Single replacements in a minibinder against a Dabb family protein from Vallitalea

Target, the Vallitalea Dabb family protein: MIRHVVMFKFLEEAGGSGRLENLLKAKALLEGLVGKVPEIKWLHVGLNHEEADDENYDLVLTVDVETIDDLEAYQINPDHKMVGGFIKQVVCGRACVDYAI

Starting minibinder, 74 residues: SYIEFLEGLSAEELEELYLEAIEYIEEQGERYGYLADLFRKIYEEIKGMSDEEFREKAIRELDFFFMVFPEYLQ

Backbone model:
Amino acid sequence: MIRHVVMFKFLEEAGGSGRLENLLKAKALLEGLVGKVPEIKWLHVGLNHEEADDENYDLVLTVDVETIDDLEAYQINPDHKMVGGFIKQVVCGRACVDYAI
Amino acid sequence: SYIEFLEGLSAEELEELYLEAIEYIEEQGERYGYLADLFRKIYEEIKGMSDEEFREKAIRELDFFFMVFPEYLQ
């Protein structure tokens, strides 16, 4: 099992919308991948807590897939690409770790 | 995207569809309550705008809605 963890930092404003609106939209789009991308075994979206440090990243995505090959299939999936296209427009930072569990 | 379809609709048709989208989001369960609240907040901001301004924002929000719930169109 591979755990794919991605953290995003959001722009204050992008696409005519503020950070919170774009954050909630990204959350909904990411959660919507469950059932659309067959490689997803588990998915969770976490948001930086309102009382936490503002310098923290804003959103963490955790996705479990069976293998590294399945991670690649997930990443090139058309539904994932559409969601990635939205996220790319609204973020200014990305960090990722893929590890065996 | 669903932009071409939505650009074919009037402001009145987009408004009707937008309000239906809010109801649909609410029917999907409590985990989507934040999304329904967001759509309501945006609706309150744009409902008094010109038809052109309303259409512009509503089209973007409905395009997003269809990306999350493509089964709505079936």
């Amino acid at each position: 099992m591979i755990r794919h963890v991605v953290m995003f930092k959001f722009l204050e404003e992008a696409g005519g919308s503020g950070r919170l609106e774009n954050l909630l939209k990204a959350k909904a789009l990411l959660e919507g991948l469950v059932g659309k991308v067959p490689e997803i075994k588990w998915l969770h979206v976490g948001l930086n807590h309102e009382e936490a440090d503002d310098e923290n990243y804003d959103l963490v995505l955790t996705v479990d897939v069976e293998t590294i090959d399945d991670l690649e299939a997930y990443q090139i999936n058309p539904d994932h690409k559409m969601v990635g296209g939205f996220i790319k427009q609204v973020v200014c930072g990305r960090a990722c770790v893929d590890y065996a569990i | 995207s669903y932009i071409e379809f939505l650009e074919g609709l009037s402001a009145e048709e987009l408004e009707e569809l937008y309000l239906e989208a809010i109801e649909y989001i609410e029917e999907q369960g409590e985990r989507y309550g934040y999304l329904a609240d967001l759509f309501r907040k945006i609706y309150e901001e744009i409902k008094g705008m010109s038809d052109e301004e309303f259409r512009e924002k509503a089209i973007r929000e409905l395009d997003f809605f269809f990306m999350v719930f493509p089964e709505y169109l079936q």

The site centred on a target helix running through Glu21, Leu24, Lys25, Lys27, Ala28, Leu29 and Glu31, with Lys36 on a nearby loop and Met82 on another helix. The alanine and leucines offered a nonpolar patch among charged side chains. All structures here were computed, and every effect on binding was a judgement drawn from a predicted interface rather than a measurement.

The binder met this surface with its third and fourth helices. The third presented Tyr34, Leu35 and Leu38, and the fourth presented Lys57, Glu61, Phe64, Met67 and Val68, followed by Pro70 in a loop. Each design was made from, and compared with, the best sequence so far, called the parent sequence.

The first design was Y34W. Should it be adopted, the prediction ran, the target would be held far more weakly. Binder Tyr34 had rested against target Leu24 and Lys27 and formed a hydrogen bond with target Glu31. With tryptophan there, the binder could not be placed reliably. Tryptophan is also aromatic, but it is larger and lacks the hydroxyl, so either a poor fit or the loss of that bond may have been responsible.

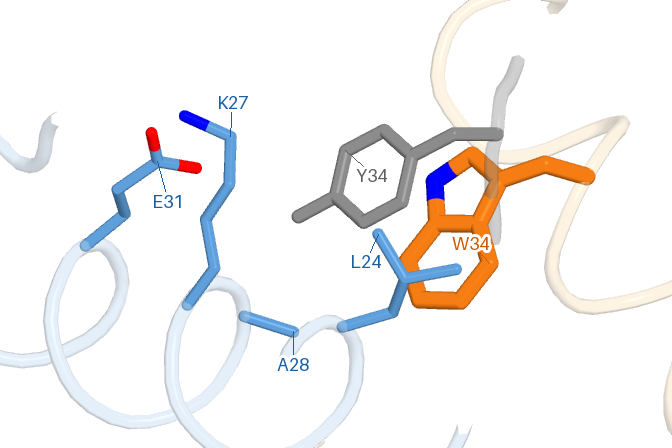
Y34W, with the old side chain in gray, the new one in orange, and target Leu24, Lys27, Ala28 and Glu31 in blue. Each close-up shows one of several predicted models, with close polar atoms joined by dashes; a bond that most other predictions lack is treated as absent in the text.

Next, the F64N design versus the parent sequence: the variant was predicted to bind far more weakly. Binder Phe64 had lain against target Lys25 and Leu29, and with asparagine no dependable complex emerged. A phenyl ring can cover both a leucine and the hydrocarbon stem of a lysine, which a short polar amide probably could not do.

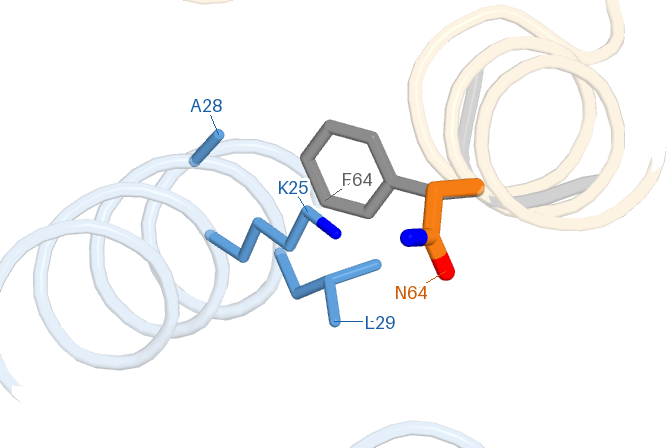
F64N laid onto the parent's pose, with target Lys25, Ala28 and Leu29.

The computed binding verdict on L35K in the binder: greatly worsened. Binder Leu35 had sat against target Ala28, whereas the lysine variant had no well-defined position on the target. An alanine methyl group offers nothing to offset a charge, so the likely cost was putting an ammonium group where a nonpolar contact had been.

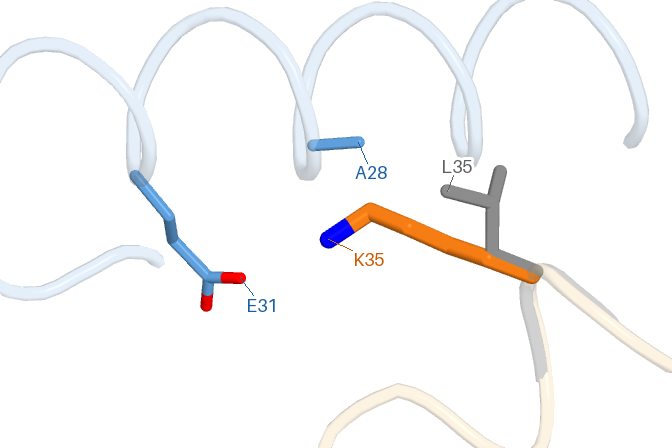
L35K superimposed on the parent's pose, beside target Ala28 and Glu31.

The binder was then altered by E61Q, and its modelled grip stayed about as it was. Binder Glu61 had formed a salt bridge with target Lys25 while lying close to the like charge of target Glu21. Gln61 made a hydrogen bond to that same lysine. Removing the charge gave up an attraction and a repulsion together, and these may have roughly cancelled. The replacement was not kept.

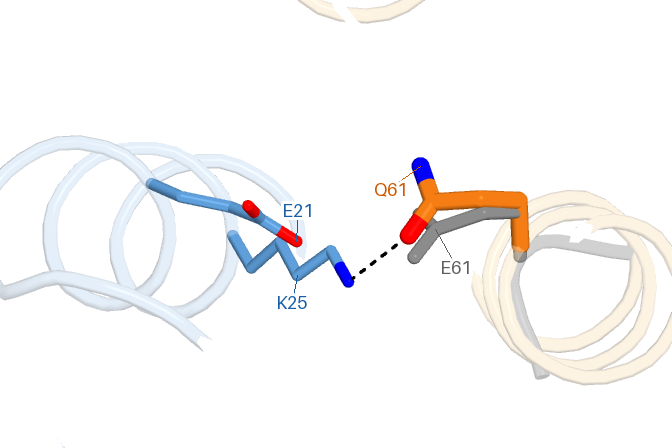
E61Q with target Glu21 and Lys25.

With L38V in place, the target was expected to be held more weakly. Binder Leu38, on the third helix, had leaned on target Glu21 and Lys25, and the placement of the valine variant was uncertain. Valine is still nonpolar, but it is shorter and less suited to a helix, which suggested that this position needed reach or helical stability as well as hydrocarbon.

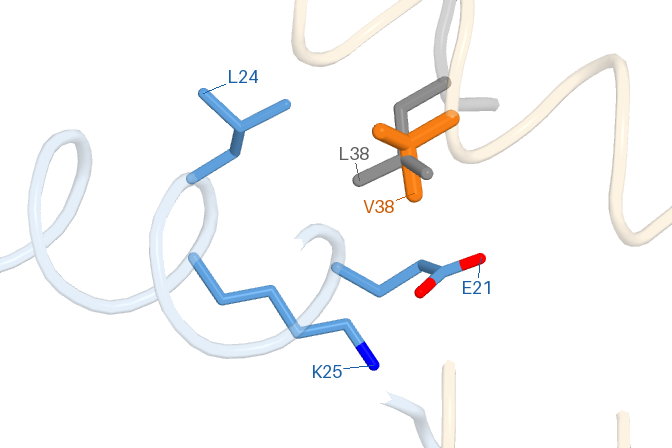
L38V near target Glu21, Leu24 and Lys25.

So to L38K, set against the parent sequence: predicted binding was far weaker. Lysine could in principle pair with target Glu21, but the surface that binder Leu38 had covered also included the positive target Lys25. No trustworthy arrangement of the complex was found. Any charge pairing apparently failed to make up for the leucine's nonpolar bulk.

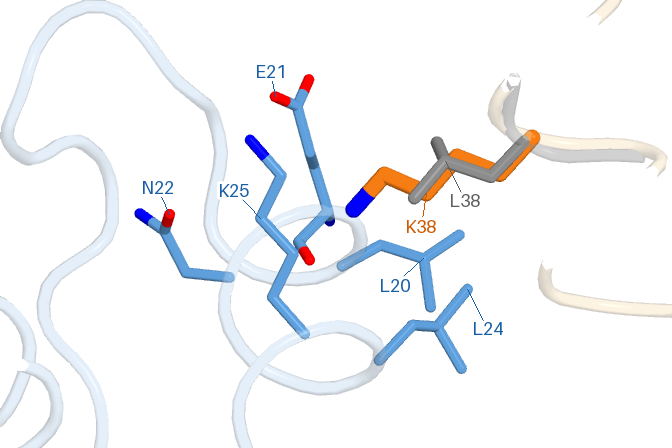
L38K laid onto the parent's pose, among target Leu20, Glu21, Asn22, Leu24 and Lys25.

For K57Q in the binder, the verdict on predicted binding was steady. Binder Lys57 had made a salt bridge with target Glu21 while sitting near the like charge of target Lys25. Gln57 had no persistent contact with the target. The bridge therefore seemed to bring little net benefit, perhaps because the neighbouring repulsion offset it. The parent sequence kept its lysine.

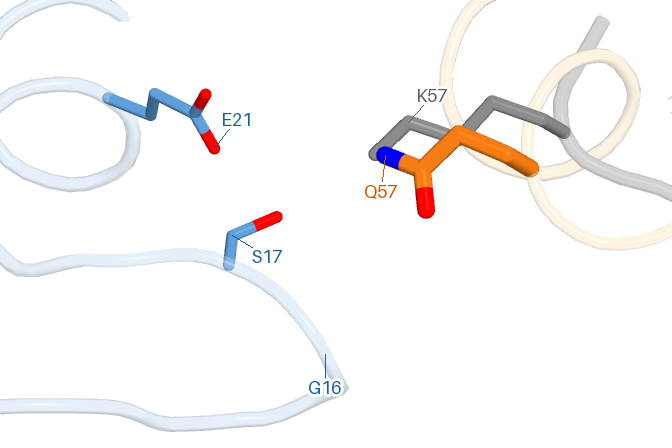
K57Q with target Gly16, Ser17 and Glu21.

The binder was changed by G33E, which left its computed hold on the target about the same. Neither glycine nor glutamate at this position on the third helix made lasting contact with the target. Glutamate generally favors a helix more than glycine does, but no benefit showed at the interface, and the replacement was dropped.

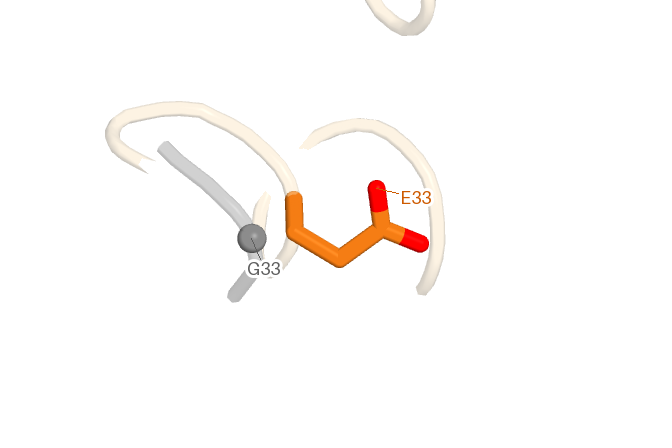
G33E in the binder, with no target residue near enough to be drawn.

Were M67L adopted, the target was predicted to be held about equally tightly. Binder Met67 had rested on target Met82 and made a backbone hydrogen bond to target Lys36. Leu67 only grazed target Leu29, Lys36 and Met82. Elsewhere, binder Tyr34 gained contact with target Ala28, and binder Leu38 with target Leu24, which may have balanced the lighter local contact. Methionine stayed in the parent sequence.

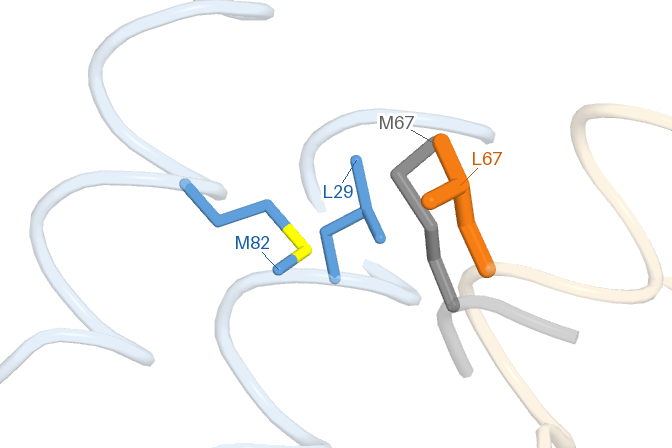
M67L beside target Leu29 and Met82.

Then F64Q versus the parent sequence: the variant bound far more weakly in the prediction. The contacts of binder Phe64 with target Lys25 and Leu29 gave way to a complex too uncertain to interpret. Glutamine reaches further than asparagine, yet it also fared badly, which pointed to a need for the ring's broad nonpolar face.

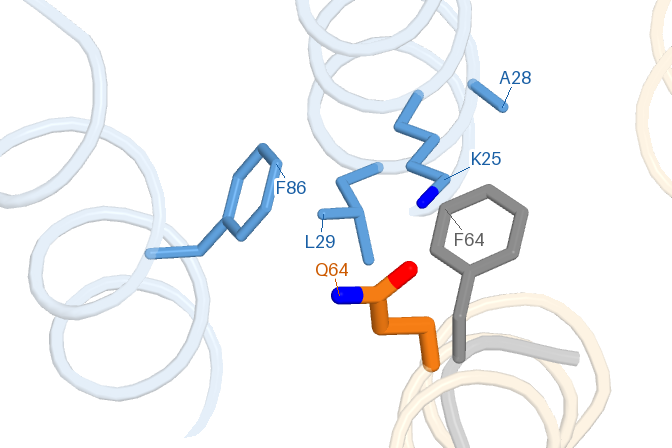
F64Q with target Lys25, Ala28, Leu29 and Phe86.

The modelled verdict on binding for L38E: much worse. Glutamate at binder position 38 would face a possible partner in target Lys25 and a like charge in target Glu21, both of which the leucine had touched. The variant settled into no reliable position. With either charge now disfavored, the leucine was most plausibly using the hydrocarbon portions of those target side chains.

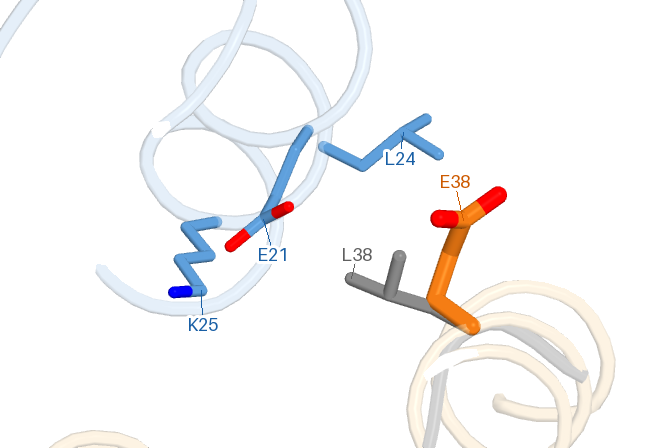
L38E superimposed on the parent's pose, with target Glu21, Leu24 and Lys25.

The binder was altered by F64P, and its predicted grip loosened greatly. No credible docked arrangement remained to inspect. Proline removed the aromatic ring that had covered target Lys25 and Leu29, and it cannot donate a backbone hydrogen bond, so it may also have distorted the binder's fourth helix. The amide replacements suggested that losing the ring was damaging enough by itself.

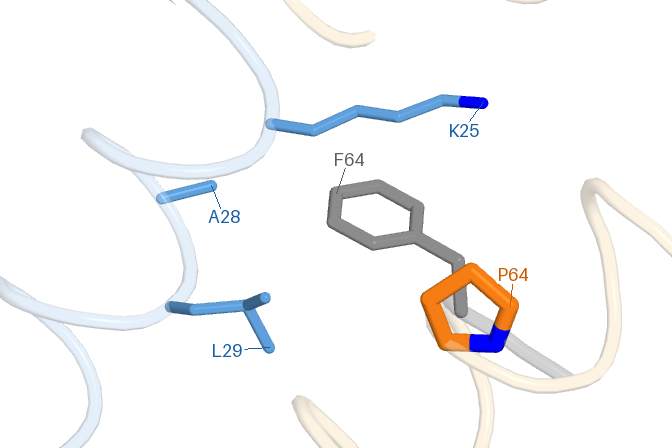
F64P laid onto the parent's pose, near target Lys25, Ala28 and Leu29.

Should V68D be taken up, the target was expected to be held far less tightly. Binder Val68 had nestled against target Ala28 and Leu29, and the aspartate variant could not be located on the target with any certainty. A carboxylate pressed onto that nonpolar patch would shed water without finding a partner there, a likely reason for the loss.

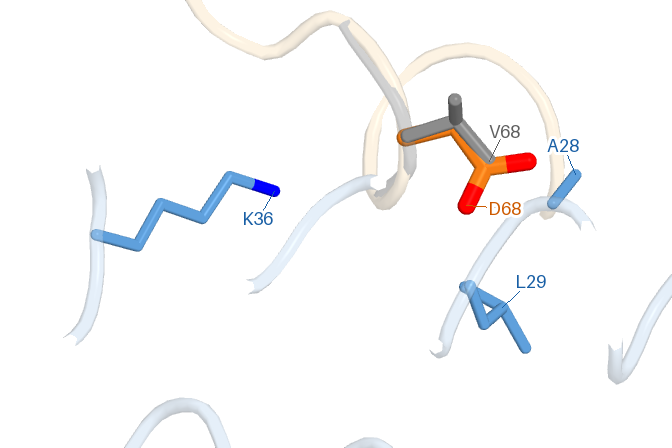
V68D superimposed on the parent's pose, with target Ala28, Leu29 and Lys36.

So, E30D against the parent sequence: the two were predicted to bind about the same. Binder Glu30, on the third helix, had no consistent contact with the target, and neither did Asp30. Shortening an acid outside the contact surface appeared to matter little, and the replacement was not carried forward.

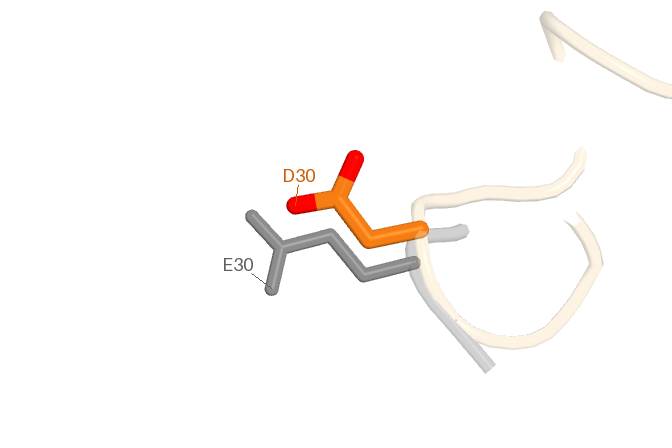
E30D in the binder, with no target residue within drawing distance.

The computed verdict for K57A in the binder: binding essentially unchanged. Ala57 gave up the lysine's salt bridge to target Glu21, escaped its repulsion from target Lys25, and made no regular contact of its own. Binder Arg60 now lay near the like charge of target Lys25. As with glutamine, the lysine looked dispensable. The parent sequence was still the starting one.

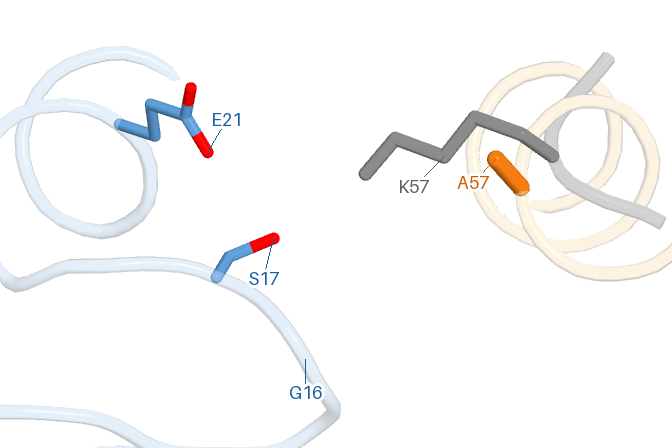
K57A near target Gly16, Ser17 and Glu21.

The binder was altered by E61D, and its modelled grip tightened greatly. Like the glutamate before it, binder Asp61 formed a salt bridge with target Lys25 and lay close to target Glu21, so its own contacts did not explain the gain. Nearby, binder Phe64 picked up contact with target Ala28. Possibly the shorter acid let the fourth helix sit more snugly while keeping the bridge. This design became the parent sequence.

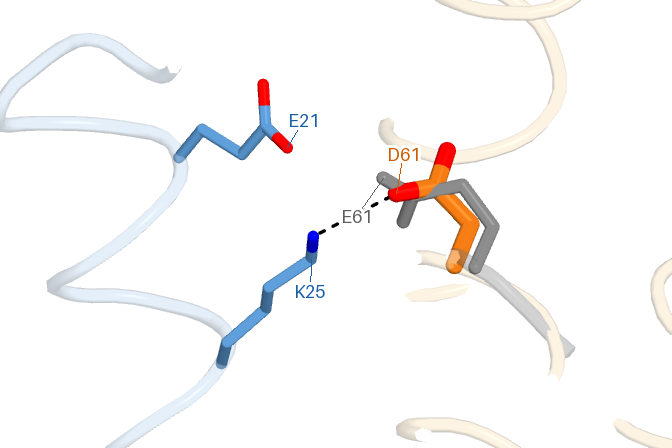
E61D with target Glu21 and Lys25.

With Y32W added to that parent, the target was predicted to be held far more tightly. Binder Tyr32 had made no sustained contact, whereas Trp32 lay against target Ala28 and Glu31. Binder Tyr34 gained contact with target Ala28 and a hydrogen bond to target Glu31, a pairing also seen at the start, and binder Val68 gained a backbone hydrogen bond to target Lys36. The larger indole probably reached surface that tyrosine could not, widening the interface and steadying its neighbours. Y32W joined E61D in the parent sequence.

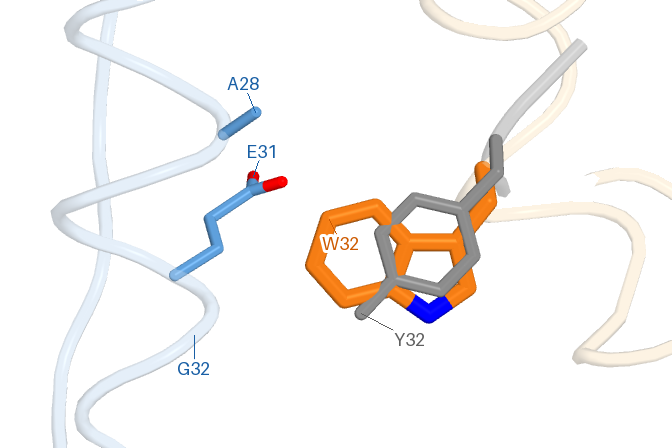
Y32W beside target Ala28, Glu31 and Gly32.

Then D61Y versus the parent sequence: the variant was computed to bind far more weakly. Binder Tyr61 made a hydrogen bond to target Glu21 and rested on target Lys25, but the aspartate's salt bridge was gone. Target Glu21 also lost its contacts with binder Leu38 and Ile42 and its salt bridge with binder Lys57. The bulky ring seemed to have made its own contacts at the expense of those around it. Asp61 was retained.

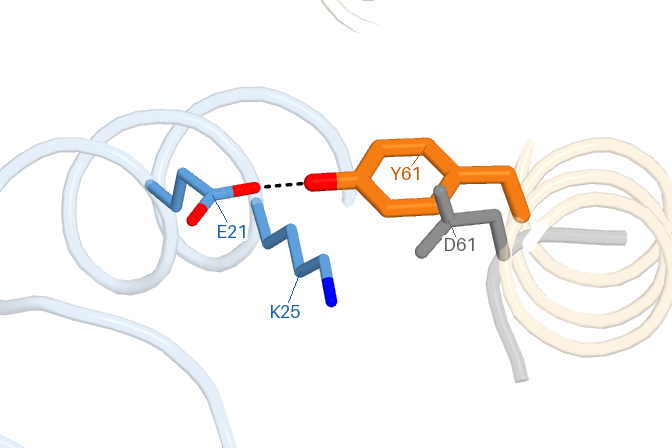
D61Y with target Glu21 and Lys25.

The best design overall was Y32W/E61D. Its interface was modelled with confidence, and it was predicted to bind far better than the starting minibinder.

Final sequence: SYIEFLEGLSAEELEELYLEAIEYIEEQGERWGYLADLFRKIYEEIKGMSDEEFREKAIRDLDFFFMVFPEYLQ

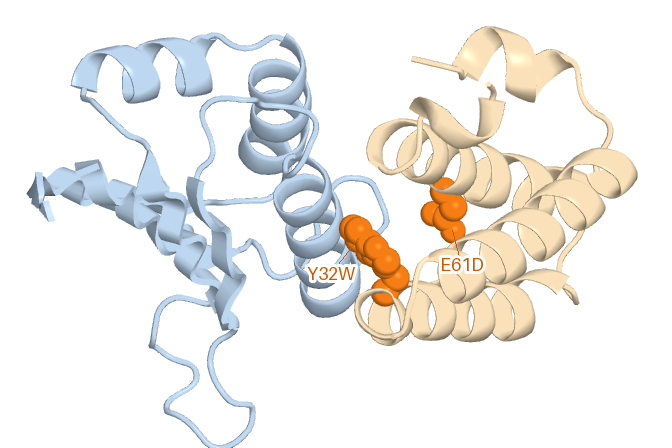
The whole final complex, with the target in pale blue, the binder in pale orange, and the Y32W/E61D side chains as orange spheres.

For this target, the predictions favored nonpolar cover around target Ala28 and Leu29, supplied by binder Leu35, Phe64 and Val68 and extended toward target Glu31 by a large aromatic, binder Trp32. They preferred tyrosine to tryptophan at binder position 34, where it combined packing with a hydrogen bond to target Glu31, and a full-length leucine at position 38. Facing target Glu21 and Lys25, they favored a short acid, aspartate, at binder position 61. Binder positions 30, 33, 57 and 67 tolerated the replacements tried without gaining from them. The changes to avoid in the binder, by these predictions, were lysine at 35, aspartate at 68, either charge or the shorter valine at 38, a polar amide or proline at 64, and a bulky tyrosine at 61.